# Designing a minibinder for a TonB C-terminal domain-containing protein

The target is a TonB C-terminal domain-containing protein from Betaproteobacteria.

Target sequence: MSSPPKTKEQSAETGPLNKSTSIAAAPAAAPASTQQASGGSNSWEGKILARLERFRRYPTASRIRGDEGVAYLRIKINREGQVLAAKLERSSGVPALDRAALEALERAAPLPRIPPERPDEAELLVPFEYFIN

Starting binder: QSDLEILRELYEKTAVLLFQLANAEEKDYARMAEATRYFEAYEALYAKIEGEVSGKEKRQFAHAKFIYEYLKAKYNQ

Predicted complex (target, then binder):
């Protein structure tokens, strides 16, 4: 008797033009369409990842020890990008890196505004990568 | 533009698509197809220049491949 919720939102919006590089000139390595992908770096999600990367700092002690991993935070944000809740969903395996991810989120807030076509709150599972060259 | 610069750009675009799919409430087959095209281009270039990439680029590839394979299995169920 219960019907699943009806979600018919298609990814109909085109992304903005790719302005950062000439990736369309890549040989067989890039998709032939080169159209504005909705998942490009100019998308809301791309802007979130870029902002978090700007505020991520590798703890010095962890870098010296060679600690690496990816922490996943589950966050809730409002339309203005303010963080309403955050929790560590999956540990990087290194407590110092997990703390660094939470601190990076605090420094990066407010995050990019939620676009008007989305609900006025969003819940996201966000990766925080810590890799050494 | 060098192959290494192209690899970094493909990673950036692929990572955003994987992020979107990991956070999708329902399966989005159009976006999964798009992510597949980008990951395959990324993987092909990575394989071509693997001897020139840094340890960071190798770990980024391993992480992206892990997420991509997880999503692929999820979408094939």
């Amino acid at each position: 008797m219960s019907s699943p919720p009806k979600t018919k939102e298609q990814s109909a919006e085109t992304g903005p033009l790719n302005k950062s590089t000439s990736i369309a000139a890549a040989p067989a390595a890039a998709p032939a369409s080169t159209q504005q992908a909705s998942g490009g770096s100019n998308s809301w999600e791309g802007k979130i990842l870029a902002r978090l990367e700007r505020f991520r700092r590798y703890p010095t002690a962890s870098r010296i020890r060679g600690d690496e991993g990816v922490a996943y935070l589950r966050i809730k944000i409002n339309r203005e990008g303010q963080v309403l809740a955050a929790k560590l969903e999956r540990s990087s395996g290194v407590p110092a890196l997990d703390r660094a991810a939470l601190e990076a989120l605090e420094r990066a807030a407010p995050l990019p505004r939620i676009p008007p076509e989305r609900p006025d709150e969003a819940e996201l599972l966000v990766p925080f990568e810590y890799f050494i060259n | 533009q060098s192959d290494l610069e192209i690899l970094r750009e493909l990673y950036e675009k692929t990572a955003v698509l994987l992020f979107q799919l990991a956070n999708a409430e329902e399966k989005d087959y159009a976006r999964m197809a798009e992510a597949t095209r980008y990951f395959e281009a990324y993987e092909a270039l990575y394989a071509k220049i693997e001897g020139e990439v840094s340890g960071k680029e190798k770990r980024q590839f391993a992480h992206a491949k892990f997420i991509y394979e997880y999503l692929k299995a999820k979408y094939n169920q």

Every structure and binding outcome here is a computed prediction, and none comes from a measurement.

## Helix 3 and outlying positions

Step 1. Does swapping H to V at binder position 63 undermine what the starting design already does well against the target?

Result: Yes, predicted binding falls sharply. In helix 3, the binder's H63 rests against target V70 and F131 and hydrogen bonds to target Y72. Valine is shorter and has no side-chain group for that bond, and the variant cannot be placed confidently on the target. The starting design remains the reference, meaning the best design so far, on which each new swap is made.

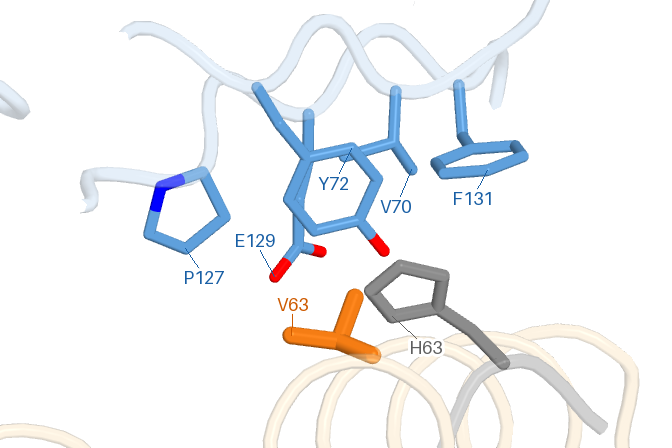
H to V at position 63, with the old side chain in gray, the new one in orange, and target V70, Y72, P127, E129 and F131 in blue. These views use one predicted model apiece and draw its polar contacts as dashes; a bond that most other predictions lack is treated as absent in the text.

Step 2. Do E to Y at position 9 and E to H at position 26 together weaken or strengthen binding?

Result: They greatly weaken it in the prediction, and both are dropped. Neither binder E9, in helix 1, nor E26, in a loop, has a steady target contact, yet the variant has no reliable pose. Removing two negative charges might matter, but the contacts do not explain the loss, and neither swap can be singled out.

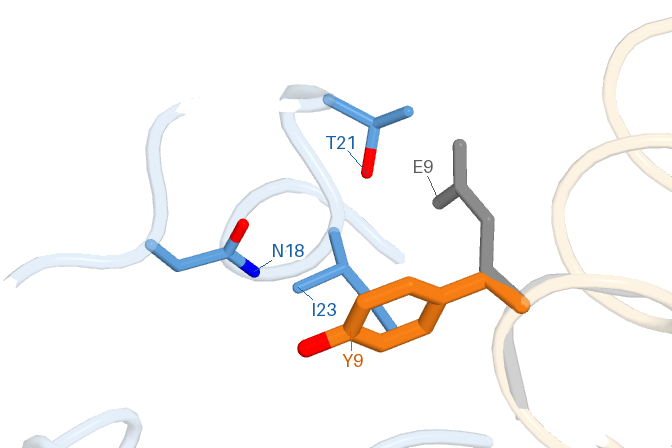
E to Y at position 9, with the variant overlaid on the earlier pose near target N18, T21 and I23.

Step 3. What does G to P at position 55 do to affinity for the target?

Result: It reduces predicted affinity severely, so the reference keeps glycine. Binder G55, in helix 3, only grazes target I132, and with proline no convincing complex emerges. Proline restricts the backbone and lacks an amide hydrogen, so it may disturb the stretch that presents binder K56 and R59 to the target.

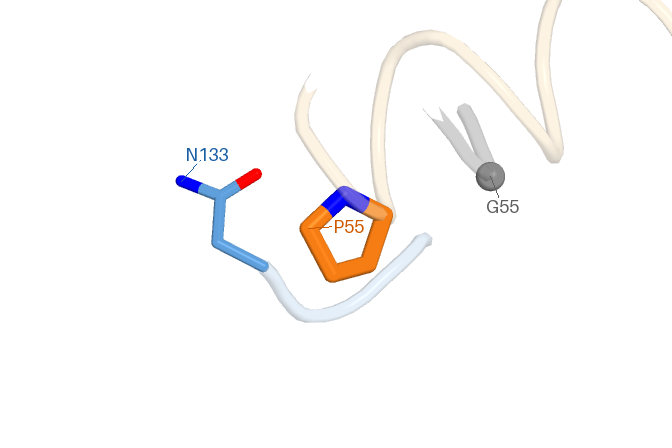
G to P at position 55, shown with target N133.

Step 4. Should the combination of H to V at position 63 and F to E at position 66 be avoided?

Result: No, it gives predicted binding a large boost, and both swaps enter the reference. The binder adopts a different pose, in which V63 keeps the contact with target F131 but gives up histidine's contacts with target V70 and Y72. Position 66, also in helix 3, has no steady partner before or after.

Since V63 alone fares badly in step 1, E66 makes the difference in this pairing, although it is not tested by itself. Trading a greasy ring for a charged group may favor the new pose, but no direct contact accounts for the gain.

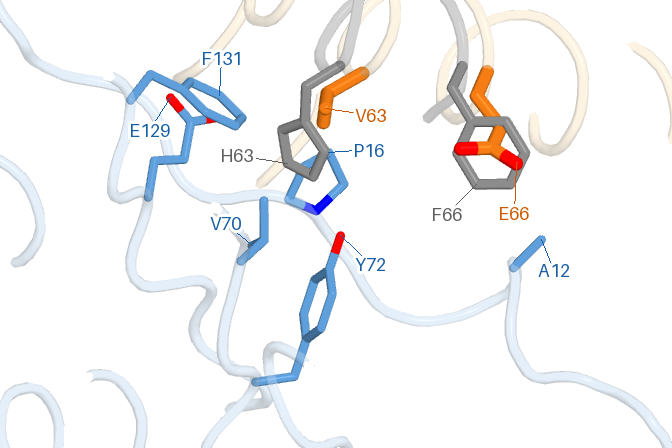
H to V at position 63 and F to E at position 66, shown with target A12, P16, V70, Y72, E129 and F131.

## Helix 1 and its surroundings

Step 5. Does Y to L at position 11 undermine what the reference already does well?

Result: Yes, modelled binding is weaker, and the swap is set aside. Binder Y11, in helix 1, lies against target N18 and hydrogen bonds to it and to target E129. Leucine holds neither. As the pose shifts, binder V16 picks up target G40 while binder V63 loses target F131. A purely hydrophobic side chain may be a poor match for these polar surroundings.

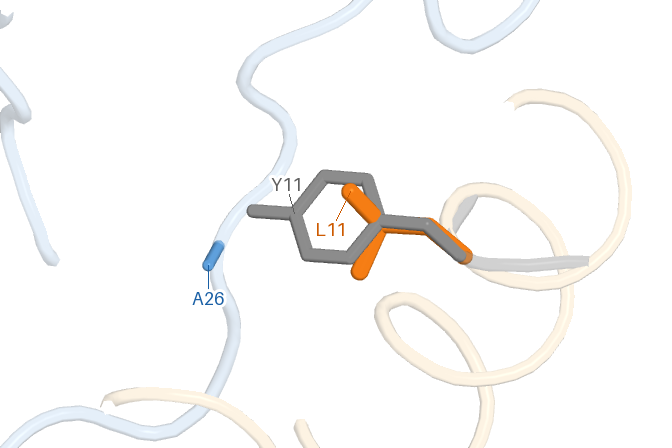
Y to L at position 11, with the old binder overlaid on the new pose near target A26.

Step 6. Does L to F at position 10 weaken or strengthen binding to the target?

Result: Neither; predicted binding is about steady, and the reference keeps L10. This helix 1 position makes no lasting target contact with either side chain. The pose changes, but the larger aromatic ring apparently finds nothing to grip.

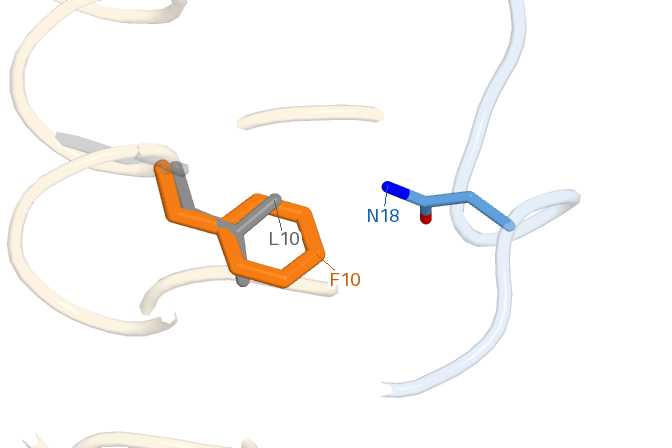
L to F at position 10, with the old binder overlaid on the new pose near target N18.

Step 7. It is a basic question, but what does F to E at position 19 do to affinity?

Result: It cuts computed affinity drastically, so F19 stays. This binder ring projects from helix 1 onto target E45 and L49 in a helix and target V126 and P127 in a strand. With glutamate, the binder has no dependable placement. The likely reason is that a charge replaces a broad nonpolar surface on a mostly hydrophobic patch, where target E45 could also repel it.

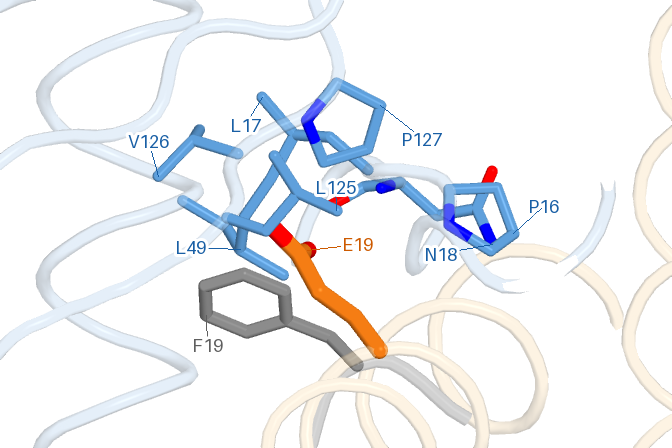
F to E at position 19, with the variant overlaid on the earlier pose among target residues including L49, L125, V126 and P127.

Step 8. Should Q to Y at position 1, paired with Y to Q at position 38, be avoided?

Result: Not necessarily; the pair is predicted to be roughly neutral, though it is not carried forward. Binder position 1 is in the terminal loop and position 38 is in helix 2. Y38 touches target P31 in the starting design but has no steady partner in the reference, and neither does Q1. The pose shifts without either new side chain engaging the target.

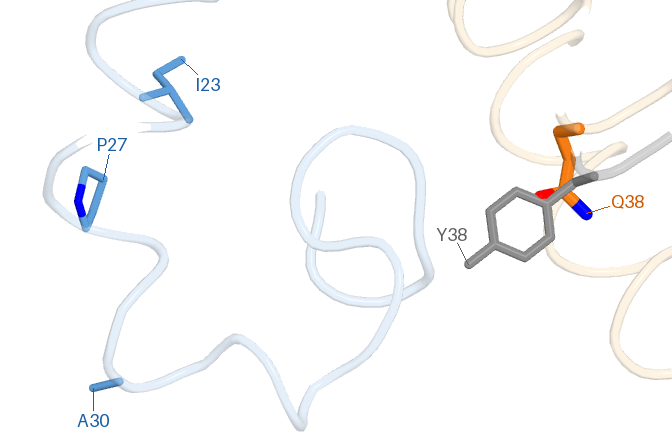
Y to Q at position 38, shown with target I23, P27 and A30.

Step 9. Does Q to E at position 20 undermine the reference's hold on the target?

Result: Yes, the predicted hold is far weaker, and Q20 is retained. From helix 1, binder Q20 hydrogen bonds to target S43 and E45 and also leans on E45. Glutamate, in a different pose, keeps the S43 bond and the packing but loses the bond to E45. The two side chains are nearly the same shape, so the probable cause is chemical: an amide that donates a hydrogen bond becomes a negative charge beside another negative charge.

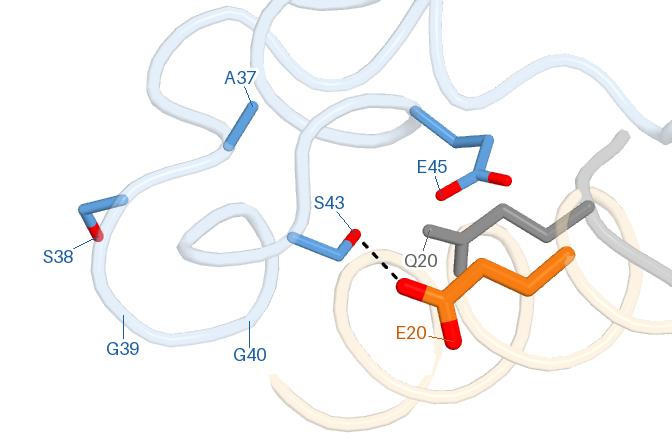
Q to E at position 20, shown with target A37, S38, G39, G40, S43 and E45.

## Around the target's P127, E129 and F131

Step 10. Does Q to M at position 60 weaken or strengthen binding?

Result: It weakens predicted binding and is not kept. Binder Q60, in helix 3, sits against target F131, whereas methionine only brushes target A29, E129 and F131. The pose shifts, and binder Y11 loses its hydrogen bond to target E129. Methionine often suits an aromatic neighbor, but here it seems to exchange one settled contact for several glancing ones.

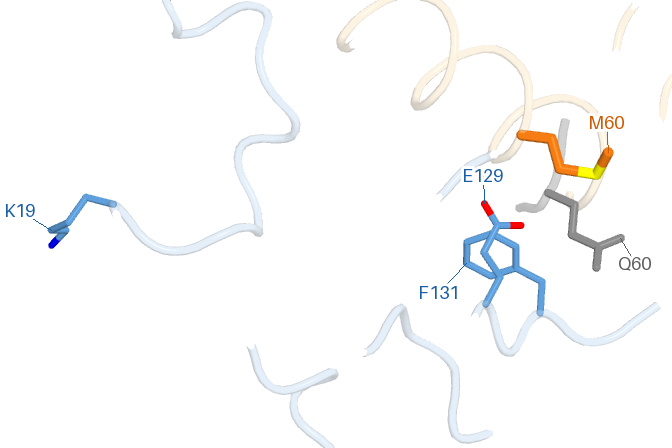
Q to M at position 60, shown with target K19, E129 and F131.

Step 11. What do Y to L at position 38 and Q to F at position 60 together do to affinity?

Result: They reduce expected affinity by a wide margin, leaving the reference unchanged. Binder Y38 has no steady contact to lose, while Q60 meets target F131, and the double variant yields no trustworthy pose. Given steps 8 and 10, the bulky ring at position 60 is the likelier cause, but this step does not separate the two swaps.

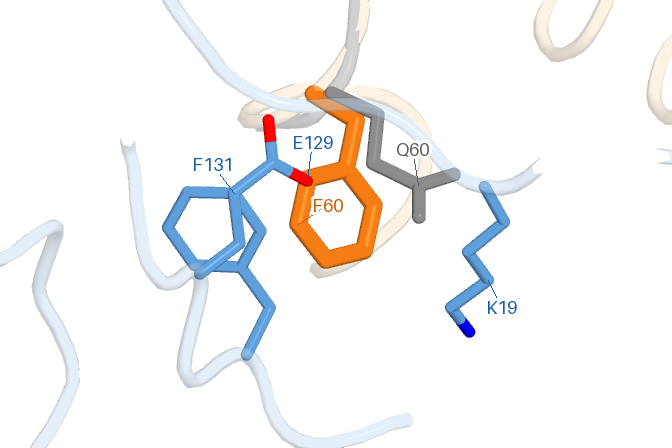
Q to F at position 60, with the variant overlaid on the earlier pose near target K19, E129 and F131.

Step 12. Should F to D at position 19 be avoided?

Result: Yes, predicted binding drops steeply, and F19 stays again. The binder ring covers target E45, L49, V126 and P127, while the aspartate variant cannot be positioned with confidence. Aspartate carries the same charge as the glutamate of step 7 on a shorter arm. Both outcomes suggest that this patch needs nonpolar bulk, rejects negative charge, or both.

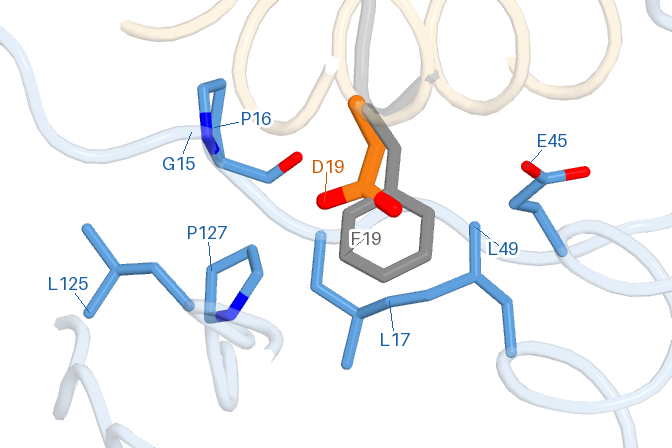
F to D at position 19, with the variant overlaid on the earlier pose among target residues including E45, L49, L125 and P127.

Step 13. Does A to D at position 15 undermine what the reference does well?

Result: Yes, computed binding declines, so alanine is kept. Binder A15, one turn from F19 along helix 1, tucks against target N18. Aspartate loses that contact and, in a shifted pose, lies close to target E129. Repulsion between the two acids is a plausible explanation.

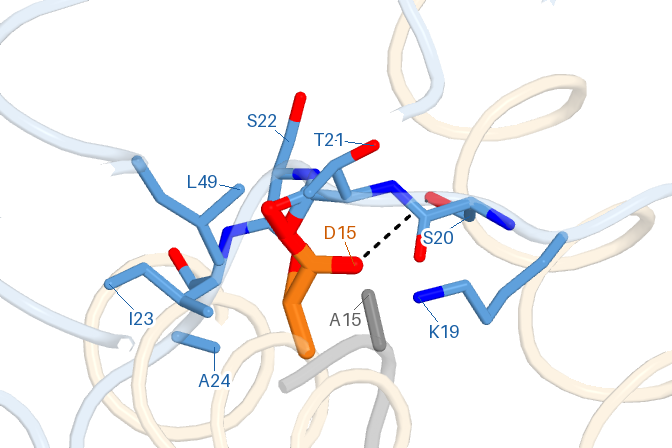
A to D at position 15, shown with target K19 through A24 and L49.

## The polar edges of helices 1 and 2

Step 14. Does R to K at position 31 weaken or strengthen binding to the target?

Result: Neither; modelled binding stays about level, and the reference keeps arginine. Binder R31, in helix 2, hydrogen bonds to the backbone of target S38. With lysine, the pose shifts and the position has no steady contact. That bond therefore appears dispensable, at least while a long, positive side chain remains.

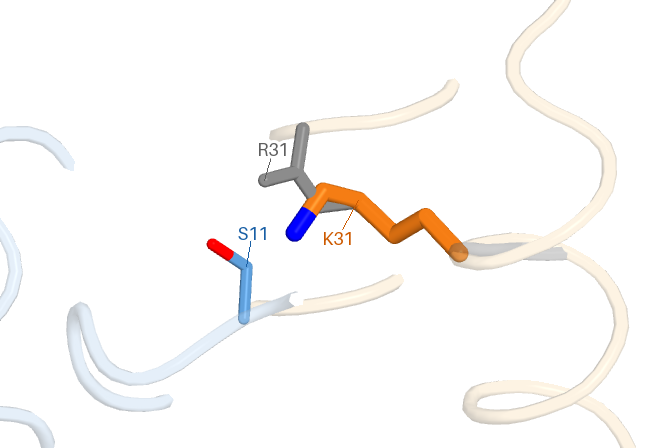
R to K at position 31, with the old binder overlaid on the new pose near target S11.

Step 15. Put simply, what does R to S at position 31 do to affinity?

Result: It lowers predicted affinity and is discarded. Serine also loses the bond to target S38. In the shifted pose, binder V16 gains a contact with target G40 and binder F19 gains one with target L124, without making up the difference. Because lysine gives up the same bond at no clear cost, the missing length or positive charge is the more likely cause.

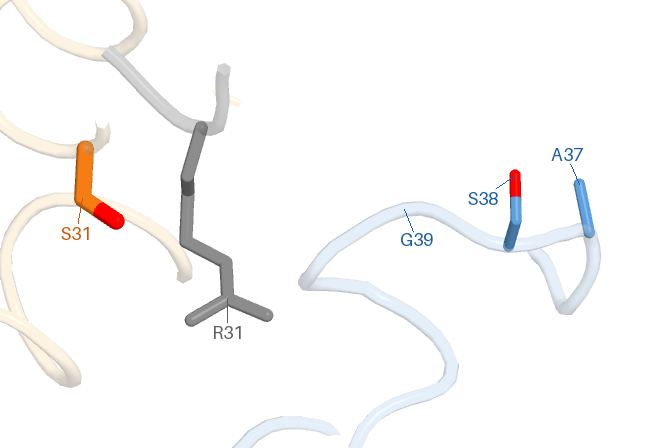
R to S at position 31, shown with target A37, S38 and G39.

Step 16. Should Y to R at position 11 be avoided?

Result: No, it boosts predicted binding and joins the reference. Binder Y11 hydrogen bonds to target N18 and E129, yet arginine has no steady target contact in the shifted pose, so the contacts do not explain the gain. Leucine loses the same bonds in step 5 and fares worse. One reading that fits both is that this site prefers a polar side chain, with arginine perhaps adding a longer-range attraction to acids such as target E129.

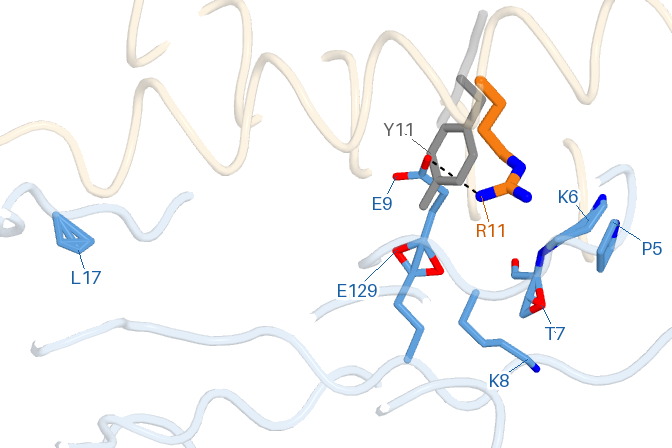
Y to R at position 11, shown with target P5 through E9, L17 and E129.

## The interface as a whole

The best design overall comes from step 16 and carries Y to R at position 11, H to V at position 63 and F to E at position 66. It is predicted to bind far better than the starting design, and its interface is modelled with confidence.

Final binder: QSDLEILRELREKTAVLLFQLANAEEKDYARMAEATRYFEAYEALYAKIEGEVSGKEKRQFAVAKEIYEYLKAKYNQ

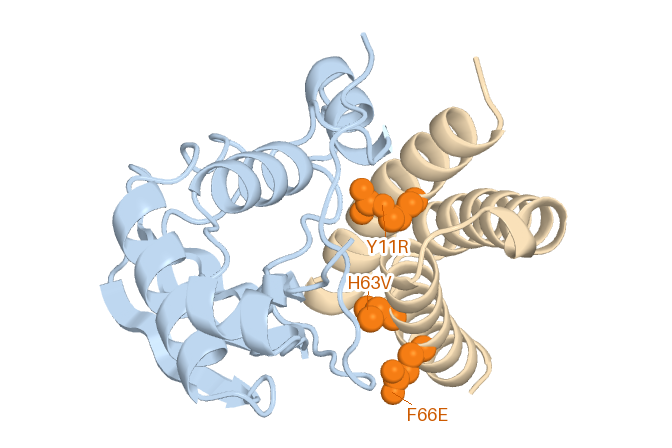
The whole final complex, with the target in pale blue, the binder in pale orange, and side chains that differ from the start as orange spheres.

The predictions favor a binder that engages this target through helices 1 and 3. On helix 1, they favor a large nonpolar side chain at position 19, where phenylalanine covers target E45, L49, V126 and P127, and a neutral amide at position 20 for bonding to target S43 and E45. On either side, the compact binder V16 meets target G46, and binder N23 touches target L124 and hydrogen bonds to the backbone of target L125.

On helix 3, binder K56, R59, Q60 and V63 gather around target F131. Binder R59 also forms a salt bridge with target E68 and a hydrogen bond to the backbone of target I132, while binder Y70 rests on target P16. Glutamine is preferred to methionine at position 60, and V63 is favored only in the company of E66. Binder positions 16, 23, 56, 59 and 70 are never varied, so their roles rest on modelled contacts alone.

At the edges, the predictions favor arginine at position 11 and a long, positive side chain at position 31. They argue against acids at binder positions 15, 19 and 20, leucine at 11, serine at 31, proline at 55, and the pairing of tyrosine at 9 with histidine at 26.